Interviewer: The target is ribosomal-protein-alanine N-acetyltransferase from Cytophagia: MIAIKTPRLQLIPLDHSLLTTWAEQGRDALEIQIGLQHNTWEIEAFFQEETQMALQDYWLPMTKKFPFDFIWYTNWEIVLLEKSCSIGGIGLAGLPNDQGFTEVGYCLDKKFRGLGYASEALQYLIEWASQDKDLQYLIAETPIDNLSSQSVLLKNGFLQTGQKTLQQPKGMEVFTWKRPIQSSRT

The starting nanobody is: EVQLVESGGGLVQPGGSLRLSCAASGFTFSKYMMSWVRQAPGKGLEWVATILSSGDSNDYVDSVKGRFTISRDNAKKSLYLQMNSLRAEDTAVYYCAKTFRFYGFTVFTYRGQGTLVTVSS

In silico complex, binder last:
Amino acid sequence: MIAIKTPRLQLIPLDHSLLTTWAEQGRDALEIQIGLQHNTWEIEAFFQEETQMALQDYWLPMTKKFPFDFIWYTNWEIVLLEKSCSIGGIGLAGLPNDQGFTEVGYCLDKKFRGLGYASEALQYLIEWASQDKDLQYLIAETPIDNLSSQSVLLKNGFLQTGQKTLQQPKGMEVFTWKRPIQSSRT
Amino acid sequence: EVQLVESGGGLVQPGGSLRLSCAASGFTFSKYMMSWVRQAPGKGLEWVATILSSGDSNDYVDSVKGRFTISRDNAKKSLYLQMNSLRAEDTAVYYCAKTFRFYGFTVFTYRGQGTLVTVSS
């Protein structure tokens, strides 16, 4: 299993078996299985709901369907090395499409925000993903009032490309972002 | 358990039409966005179209705008794709997908075998 190490973090992609432990036995069992200290994520209630939906409706079925490419369809645990605990998740929206695009997003535990961890995790995930020969761009969306997430994208070479109003959740305004990948391949 | 069963594919001449169907079960169909995605031989997945849970708003990839129409019948738990003016480039296996957002992005979960559309003269 590939794990990405950064100066302060380890990014661990969960395979289908680990996701099954999480879904059936909870986060504590997952933490024990991958050798982590306990941390209860403090995240907004809607992110808690989204995480349960992602586990049941995306990560589990897609990692079962694509076992060789599961790292594109799963949650990567963001592990803080100093505390040996998971402080959030980061992930991709699958293999690059026909136009070479995929999306990236993350959520951090409130206790660990504002310390540069999201930017560091994103930087190293991008470096890993850039080795894929089909990936040409990463796409992201940020709420227009979330300056911290915008800063994380700017630090990682994303360019703001526009703004749109989401239909779900209805009426949410987001900026859209694009980051080119392929400058080193030619 | 979520099940999505696609049907309606086949061999059609360029300029022809097909209507794809997807029967959904195992979840509250009317509460979720749904999408069609496709995979041409030897290619990656391509998003084709998305329809909101209410059915009152939809979106399409540029290459199919004006030719394809996504629709849904929430009472029958069914998703449809009307494909007109078909081109060779539309040849692919088509999947219906449960669609939702997390981590600030939209994902597609597809579980069926798909339905093959071949556009050939």

Designer: Every structure and outcome here comes from computational prediction, with no laboratory measurement behind it.

Interviewer: With residues numbered sequentially along each chain, take Tyr103Trp in the binder's CDR3. The tyrosine lies against the target's Trp59 and strand residues Gly89, Ile90, Gly105, Tyr106 and Cys107, and hydrogen-bonds to Asn75. Would this mutation change binding?

Designer: No, predicted binding is essentially the same, so the starting design remains the current lead. The tryptophan occupies much the same site, hydrogen-bonding to the target's Thr51 instead of Asn75. Gains and losses may simply cancel.

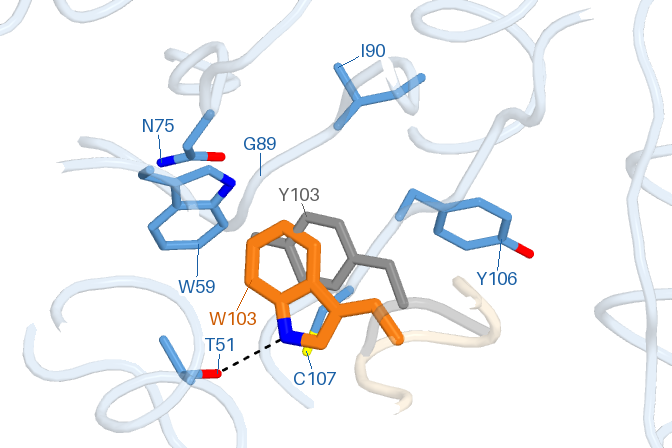
Tyr103Trp, with the old side chain gray, the new one orange, and target residues including Thr51, Trp59 and Asn75 blue. The close-ups each come from a single predicted structure, whose polar contacts are dashed; only those that persist from model to model count as bonds in the text.

Interviewer: Arg101Trp replaces a CDR3 arginine that forms a salt bridge with the target's Glu141 and touches Leu166. Is my colleague right that this variant binds more poorly?

Designer: Yes, it is predicted to bind far more poorly, and the arginine stays. The variant cannot be placed reliably on the target, so its contacts are unknown. Tryptophan has no positive charge to offer Glu141, which is one likely cause; its bulk is another.

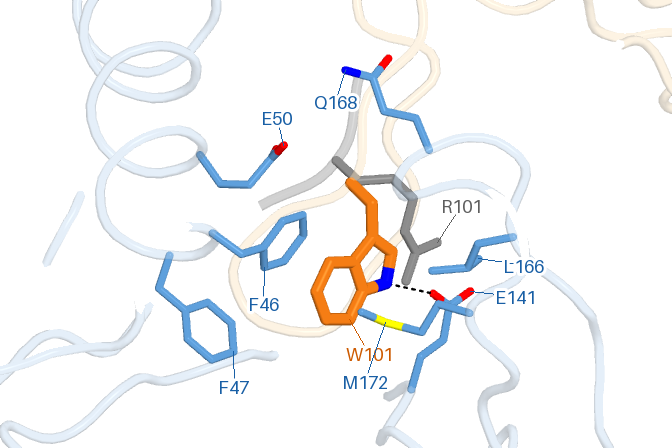
Arg101Trp with target residues including Glu50, Glu141 and Leu166.

Interviewer: Phe105, also in CDR3, covers the target's strands at Gly91 to Ala93 and Glu103 to Gly105. How does Phe105Val look for binding?

Designer: Unremarkable: computed binding is unchanged, and the mutation is not kept. Valine reaches only the target's Glu103 and Val104, and nearby contacts shift. The smaller footprint does not explain why binding holds up, but a ring seems dispensable here.

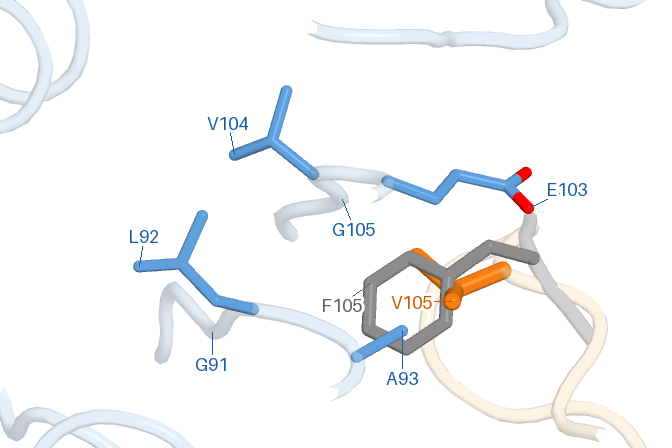
Phe105Val beside the target's Gly91 to Ala93 and Glu103 to Gly105.

Interviewer: CDR3's Phe100 rests on a helical stretch of the target, at Met53, Ala54, Asp57 and Tyr58. Would Phe100Leu make the nanobody bind any differently?

Designer: Yes, more strongly in the prediction, and this variant becomes the current lead. Leucine keeps the target's Met53 and Ala54. Elsewhere, binder Tyr32 now meets target Asp57 and binder Asp59 meets target Gln167, while binder Thr109 loses its hydrogen bond to the Asp57 backbone. A smaller hydrophobic side chain may let the surrounding residues settle more comfortably.

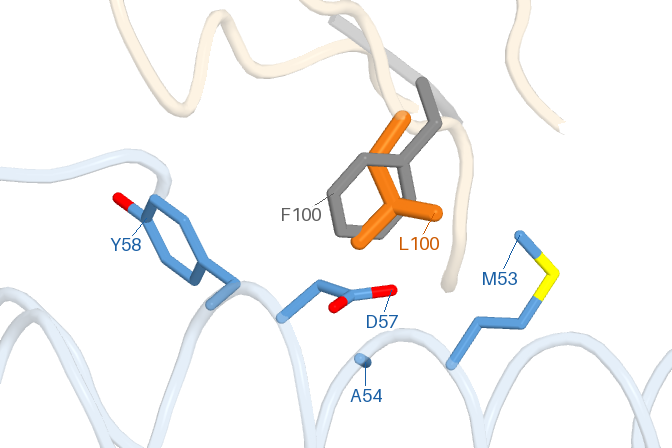
Phe100Leu with the target's Met53, Ala54, Asp57 and Tyr58.

Interviewer: Leu52Gln alters a CDR2 leucine lying against the target's loop residues Gln167 and Gln168. My colleague expects weaker binding than the current lead. Do you agree?

Designer: No, modelled binding is stronger, so Leu52Gln is carried forward with Phe100Leu. The glutamine only grazes the target's Gln167 and Lys170, so direct contacts hardly explain the gain. An amide may suit this polar loop better than a greasy side chain does.

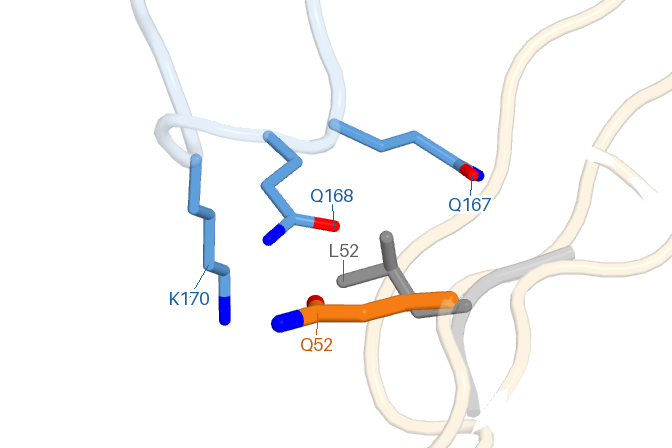
Leu52Gln near the target's Gln167, Gln168 and Lys170.

Interviewer: How does Ile51Leu/Tyr103Met look? In CDR2, Ile51 just brushes the target's Gln167, while the binder's Tyr103 still sits between target Trp59 and the strands, hydrogen-bonded to Asn75.

Designer: Poor; predicted binding deteriorates, and neither mutation is kept. Leu51 is just as marginal a contact. Met103 touches the target's Ile90, Gly105 and Tyr106 and makes a backbone hydrogen bond with Glu50, but loses partners including Trp59 and Asn75. I suspect the missing aromatic ring, though the paired mutations cannot be separated.

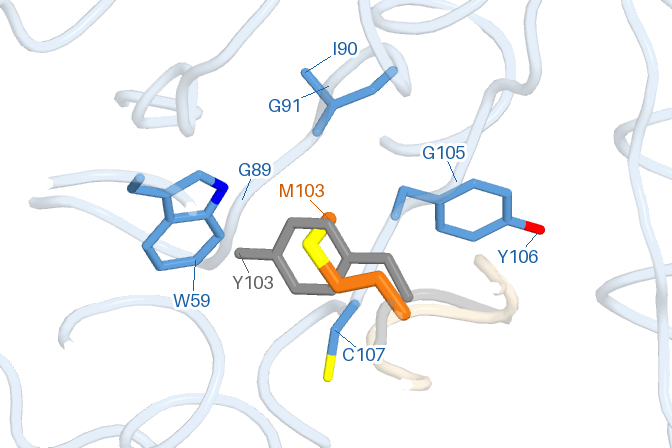
Tyr103Met among target residues including Trp59, Ile90, Gly105 and Tyr106.

Interviewer: The binder's Leu100 contacts the target's Met53 and Ala54. Would Leu100Gly leave binding any different from the current lead?

Designer: Yes, it is expected to be far weaker, so leucine stays. No dependable bound arrangement emerges. Glycine removes the hydrophobic side chain and makes the loop more flexible, and either could hurt. Apparently this position tolerates shrinking only so far.

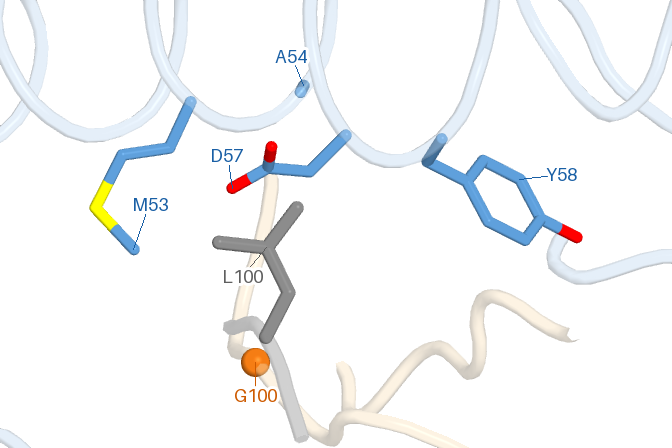
Leu100Gly beside the target's Met53, Ala54, Asp57 and Tyr58.

Interviewer: Met33Thr changes a CDR1 methionine that leans on the target's Gln168. Is it true, as my colleague thinks, that this variant binds more poorly?

Designer: No, computed binding is comparable, and the current lead stands. Threonine hydrogen-bonds to that same Gln168, while a backbone hydrogen bond between binder Asn58 and target Gln167 disappears. With small packing changes elsewhere, it looks like an even trade.

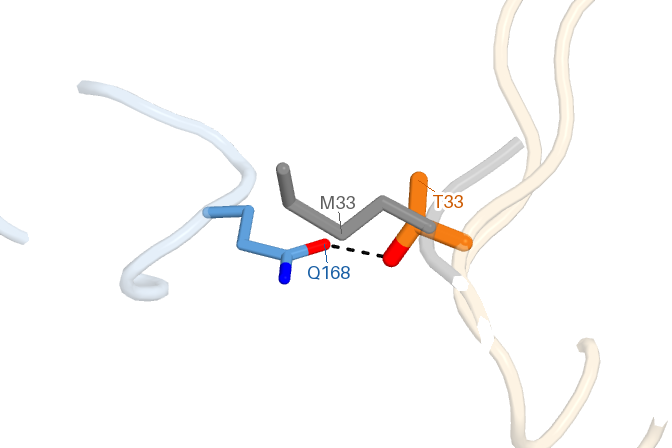
Met33Thr next to the target's Gln168.

Interviewer: Ser57 in CDR2 touches the target's Lys170, and the binder's Tyr103 occupies its site by target Trp59, Asn75 and the strands. How does Ser57Gln/Tyr103Pro look?

Designer: Very poor; predicted binding falls sharply, and both mutations are dropped. The modelled complex is too uncertain to read contacts from. Proline removes the aromatic ring and constrains the CDR3 backbone, making it the likelier culprit, but Ser57Gln could contribute.

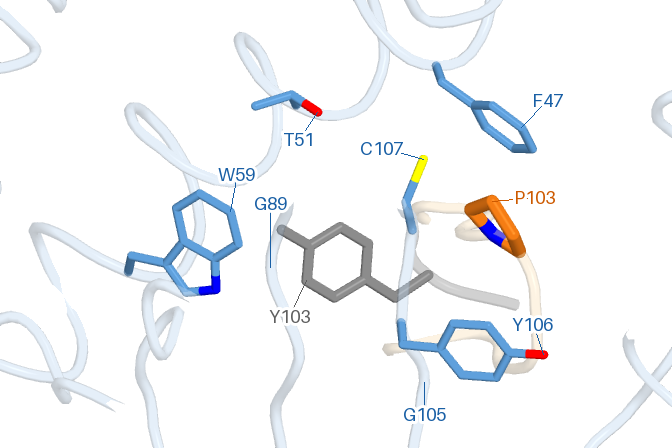
Tyr103Pro with target residues including Phe47, Thr51, Trp59 and Tyr106.

Interviewer: CDR1's Tyr32 touches the target's Met53 and hydrogen-bonds to Asp57, and the binder's Leu100 meets target Met53 and Ala54. Would Tyr32Leu/Leu100Gln bind any differently?

Designer: Yes, far more weakly by prediction, so the current lead is unchanged. There is no trustworthy placement to inspect. Leucine cannot supply the tyrosine's hydrogen bond, and glutamine brings a polar group to a hydrophobic patch. Either or both could loosen the hold on this helix.

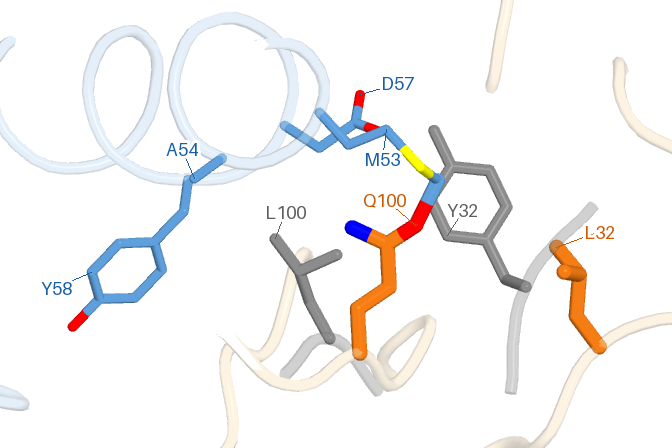
Tyr32Leu/Leu100Gln with the target's Met53, Ala54, Asp57 and Tyr58.

Interviewer: Thr50Gln lengthens a CDR2 residue that contacts the target's Gln167. My colleague thinks it weakens binding. What is your opinion?

Designer: The prediction shows comparable binding, and threonine is retained. Glutamine keeps the contact and adds a hydrogen bond to the target's Gln167. That bond may only repay the cost of taking both amides away from water.

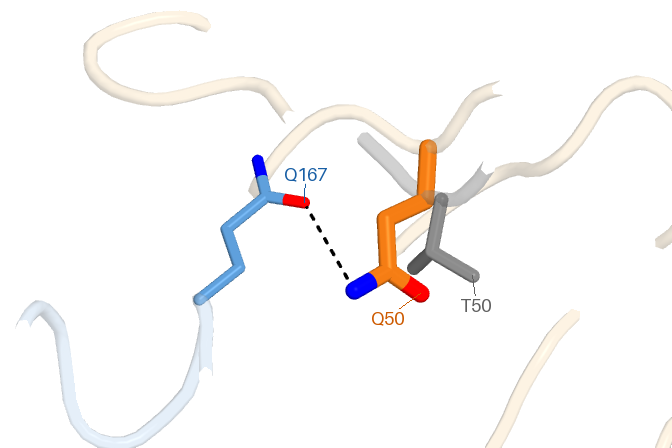
Thr50Gln next to the target's Gln167.

Interviewer: How about Thr50Asn/Val107Tyr? The binder's Thr50 touches target Gln167, and Val107 in CDR3 nestles against the target's Tyr58 and Ala93.

Designer: Computed binding deteriorates greatly, and the pair is set aside. No convincing binding geometry is found. Tyrosine may be too large for the space valine fills, although neither mutation appears alone, so the blame is uncertain.

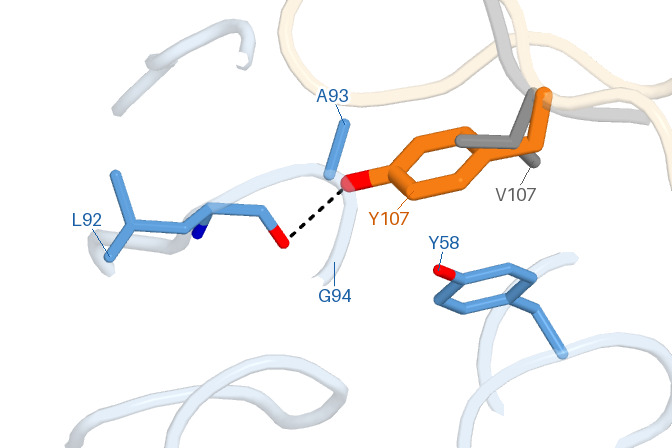
Val107Tyr near the target's Tyr58, Leu92, Ala93 and Gly94.

Interviewer: Phe102 in CDR3 sits among the target's Glu50, Ala54, Tyr58 and Trp59. Would Phe102Lys make a difference to binding?

Designer: Yes, it is predicted to be much weaker, so phenylalanine stays. The variant's position on the target is unresolved. Despite the nearby glutamate, this site is largely hydrophobic and aromatic, and burying a charge in place of a ring is probably costly.

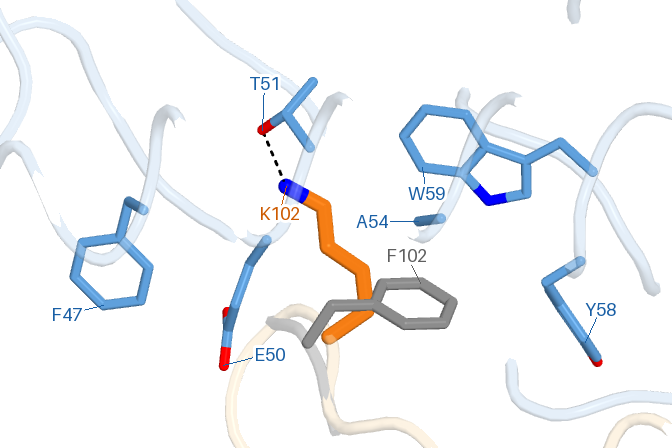
Phe102Lys among target residues including Glu50, Ala54, Tyr58 and Trp59.

Interviewer: Consider Tyr103Trp on the current lead, where the tyrosine lies against the target's Trp59 and strands and hydrogen-bonds to Asn75. Is my colleague right to expect poorer binding?

Designer: No, modelled binding is far stronger, and this becomes the current lead. Tryptophan keeps the tyrosine's packing partners and also reaches the target's Phe47 and Thr51. It gives up the Asn75 hydrogen bond, gaining one to Thr51 and a backbone one with Glu50. In the binder's framework, Leu45 gains a backbone hydrogen bond with target Asp98, though binder Glu46 brings a like charge close to that aspartate.

The larger ring plausibly bridges helix and strands more fully. Since the same mutation makes little difference in the starting design, its benefit seems to depend on Phe100Leu, Leu52Gln or both.

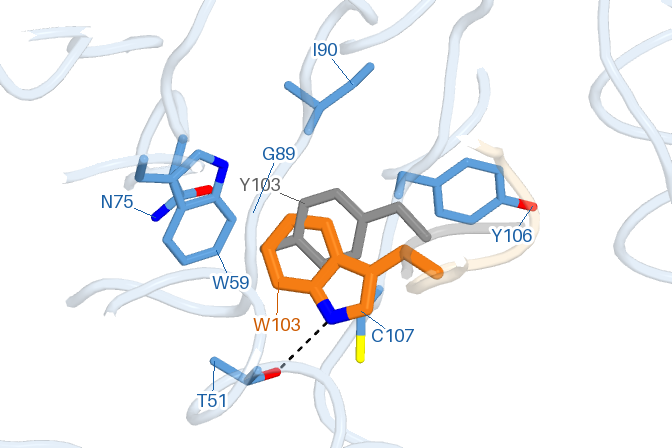
Tyr103Trp with target residues including Thr51, Trp59, Asn75 and Ile90.

Interviewer: How does Phe105Tyr/Thr109Ser look? In CDR3, Phe105 covers the target's strands around Leu92 and Val104. Thr109 touches the target's Asp57, Pro61 and Met62 and hydrogen-bonds to the Asp57 backbone.

Designer: Promising: predicted binding improves, and both mutations are kept. Tyrosine covers the same strand residues, and serine preserves the hydrogen bond while shedding threonine's packing. Binder Leu100 now reaches target Tyr58, and binder Phe102 reaches target Met53. The loop may seat better on the helix, but neither mutation can be credited alone.

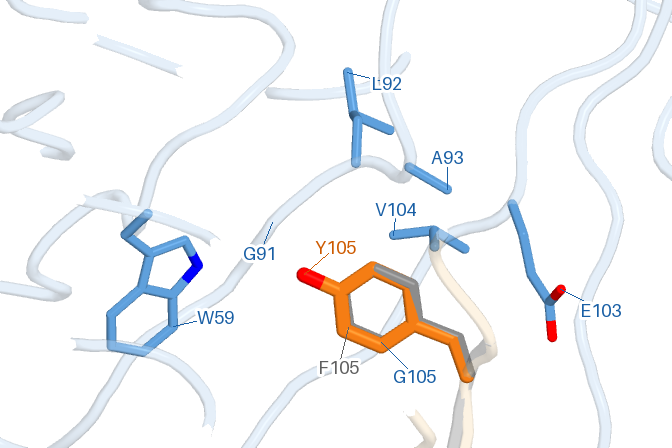
Phe105Tyr with the target's Trp59, Gly91 to Ala93 and Glu103 to Gly105.

Interviewer: Which variant ranks highest overall?

Designer: Leu52Gln/Phe100Leu/Tyr103Trp/Phe105Tyr/Thr109Ser, which has a confidently modelled interface and is predicted to bind far better than the start. Its sequence is: EVQLVESGGGLVQPGGSLRLSCAASGFTFSKYMMSWVRQAPGKGLEWVATIQSSGDSNDYVDSVKGRFTISRDNAKKSLYLQMNSLRAEDTAVYYCAKTLRFWGYTVFSYRGQGTLVTVSS

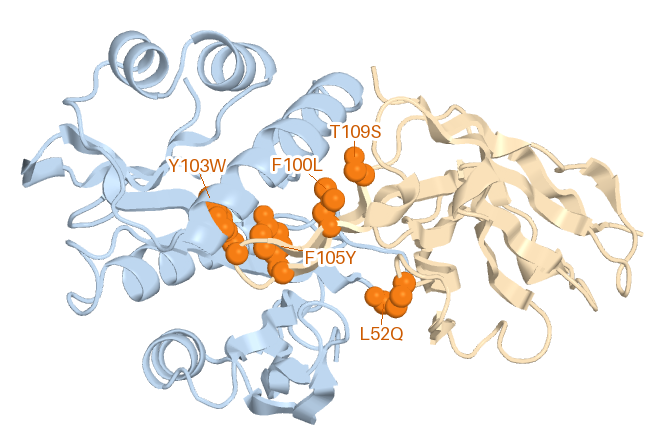
The whole final complex, with the target pale blue, the binder pale orange, and side chains that differ from the start as orange spheres.

Interviewer: What does this target want from a binder?

Designer: The predictions favor a largely hydrophobic CDR3 spanning the target's helical and strand surfaces. At binder position 100 they prefer a medium hydrophobic side chain, leucine, against target Met53. At 102 they favor phenylalanine beside target Tyr58 and Trp59. At 103 they favor a large aromatic, with tryptophan best once Leu100 and Gln52 are present. Arg101 supplies a positive charge for target Glu141, and compact Val107 fits by target Tyr58 and Ala93.

Binder position 105 is more forgiving, with tyrosine favored when paired with serine at 109. Facing the target's Gln167 loop, polar glutamine beats leucine at binder position 52, while new hydrogen bonds from 33 or 50 bring no clear gain.

The predictions argue against glycine at 100, tryptophan at 101 and lysine at 102. Less certainly, because the evidence comes from paired mutations, they also disfavor a polar residue at 100, losing the aromatic ring at 32 or 103, and added bulk at 107.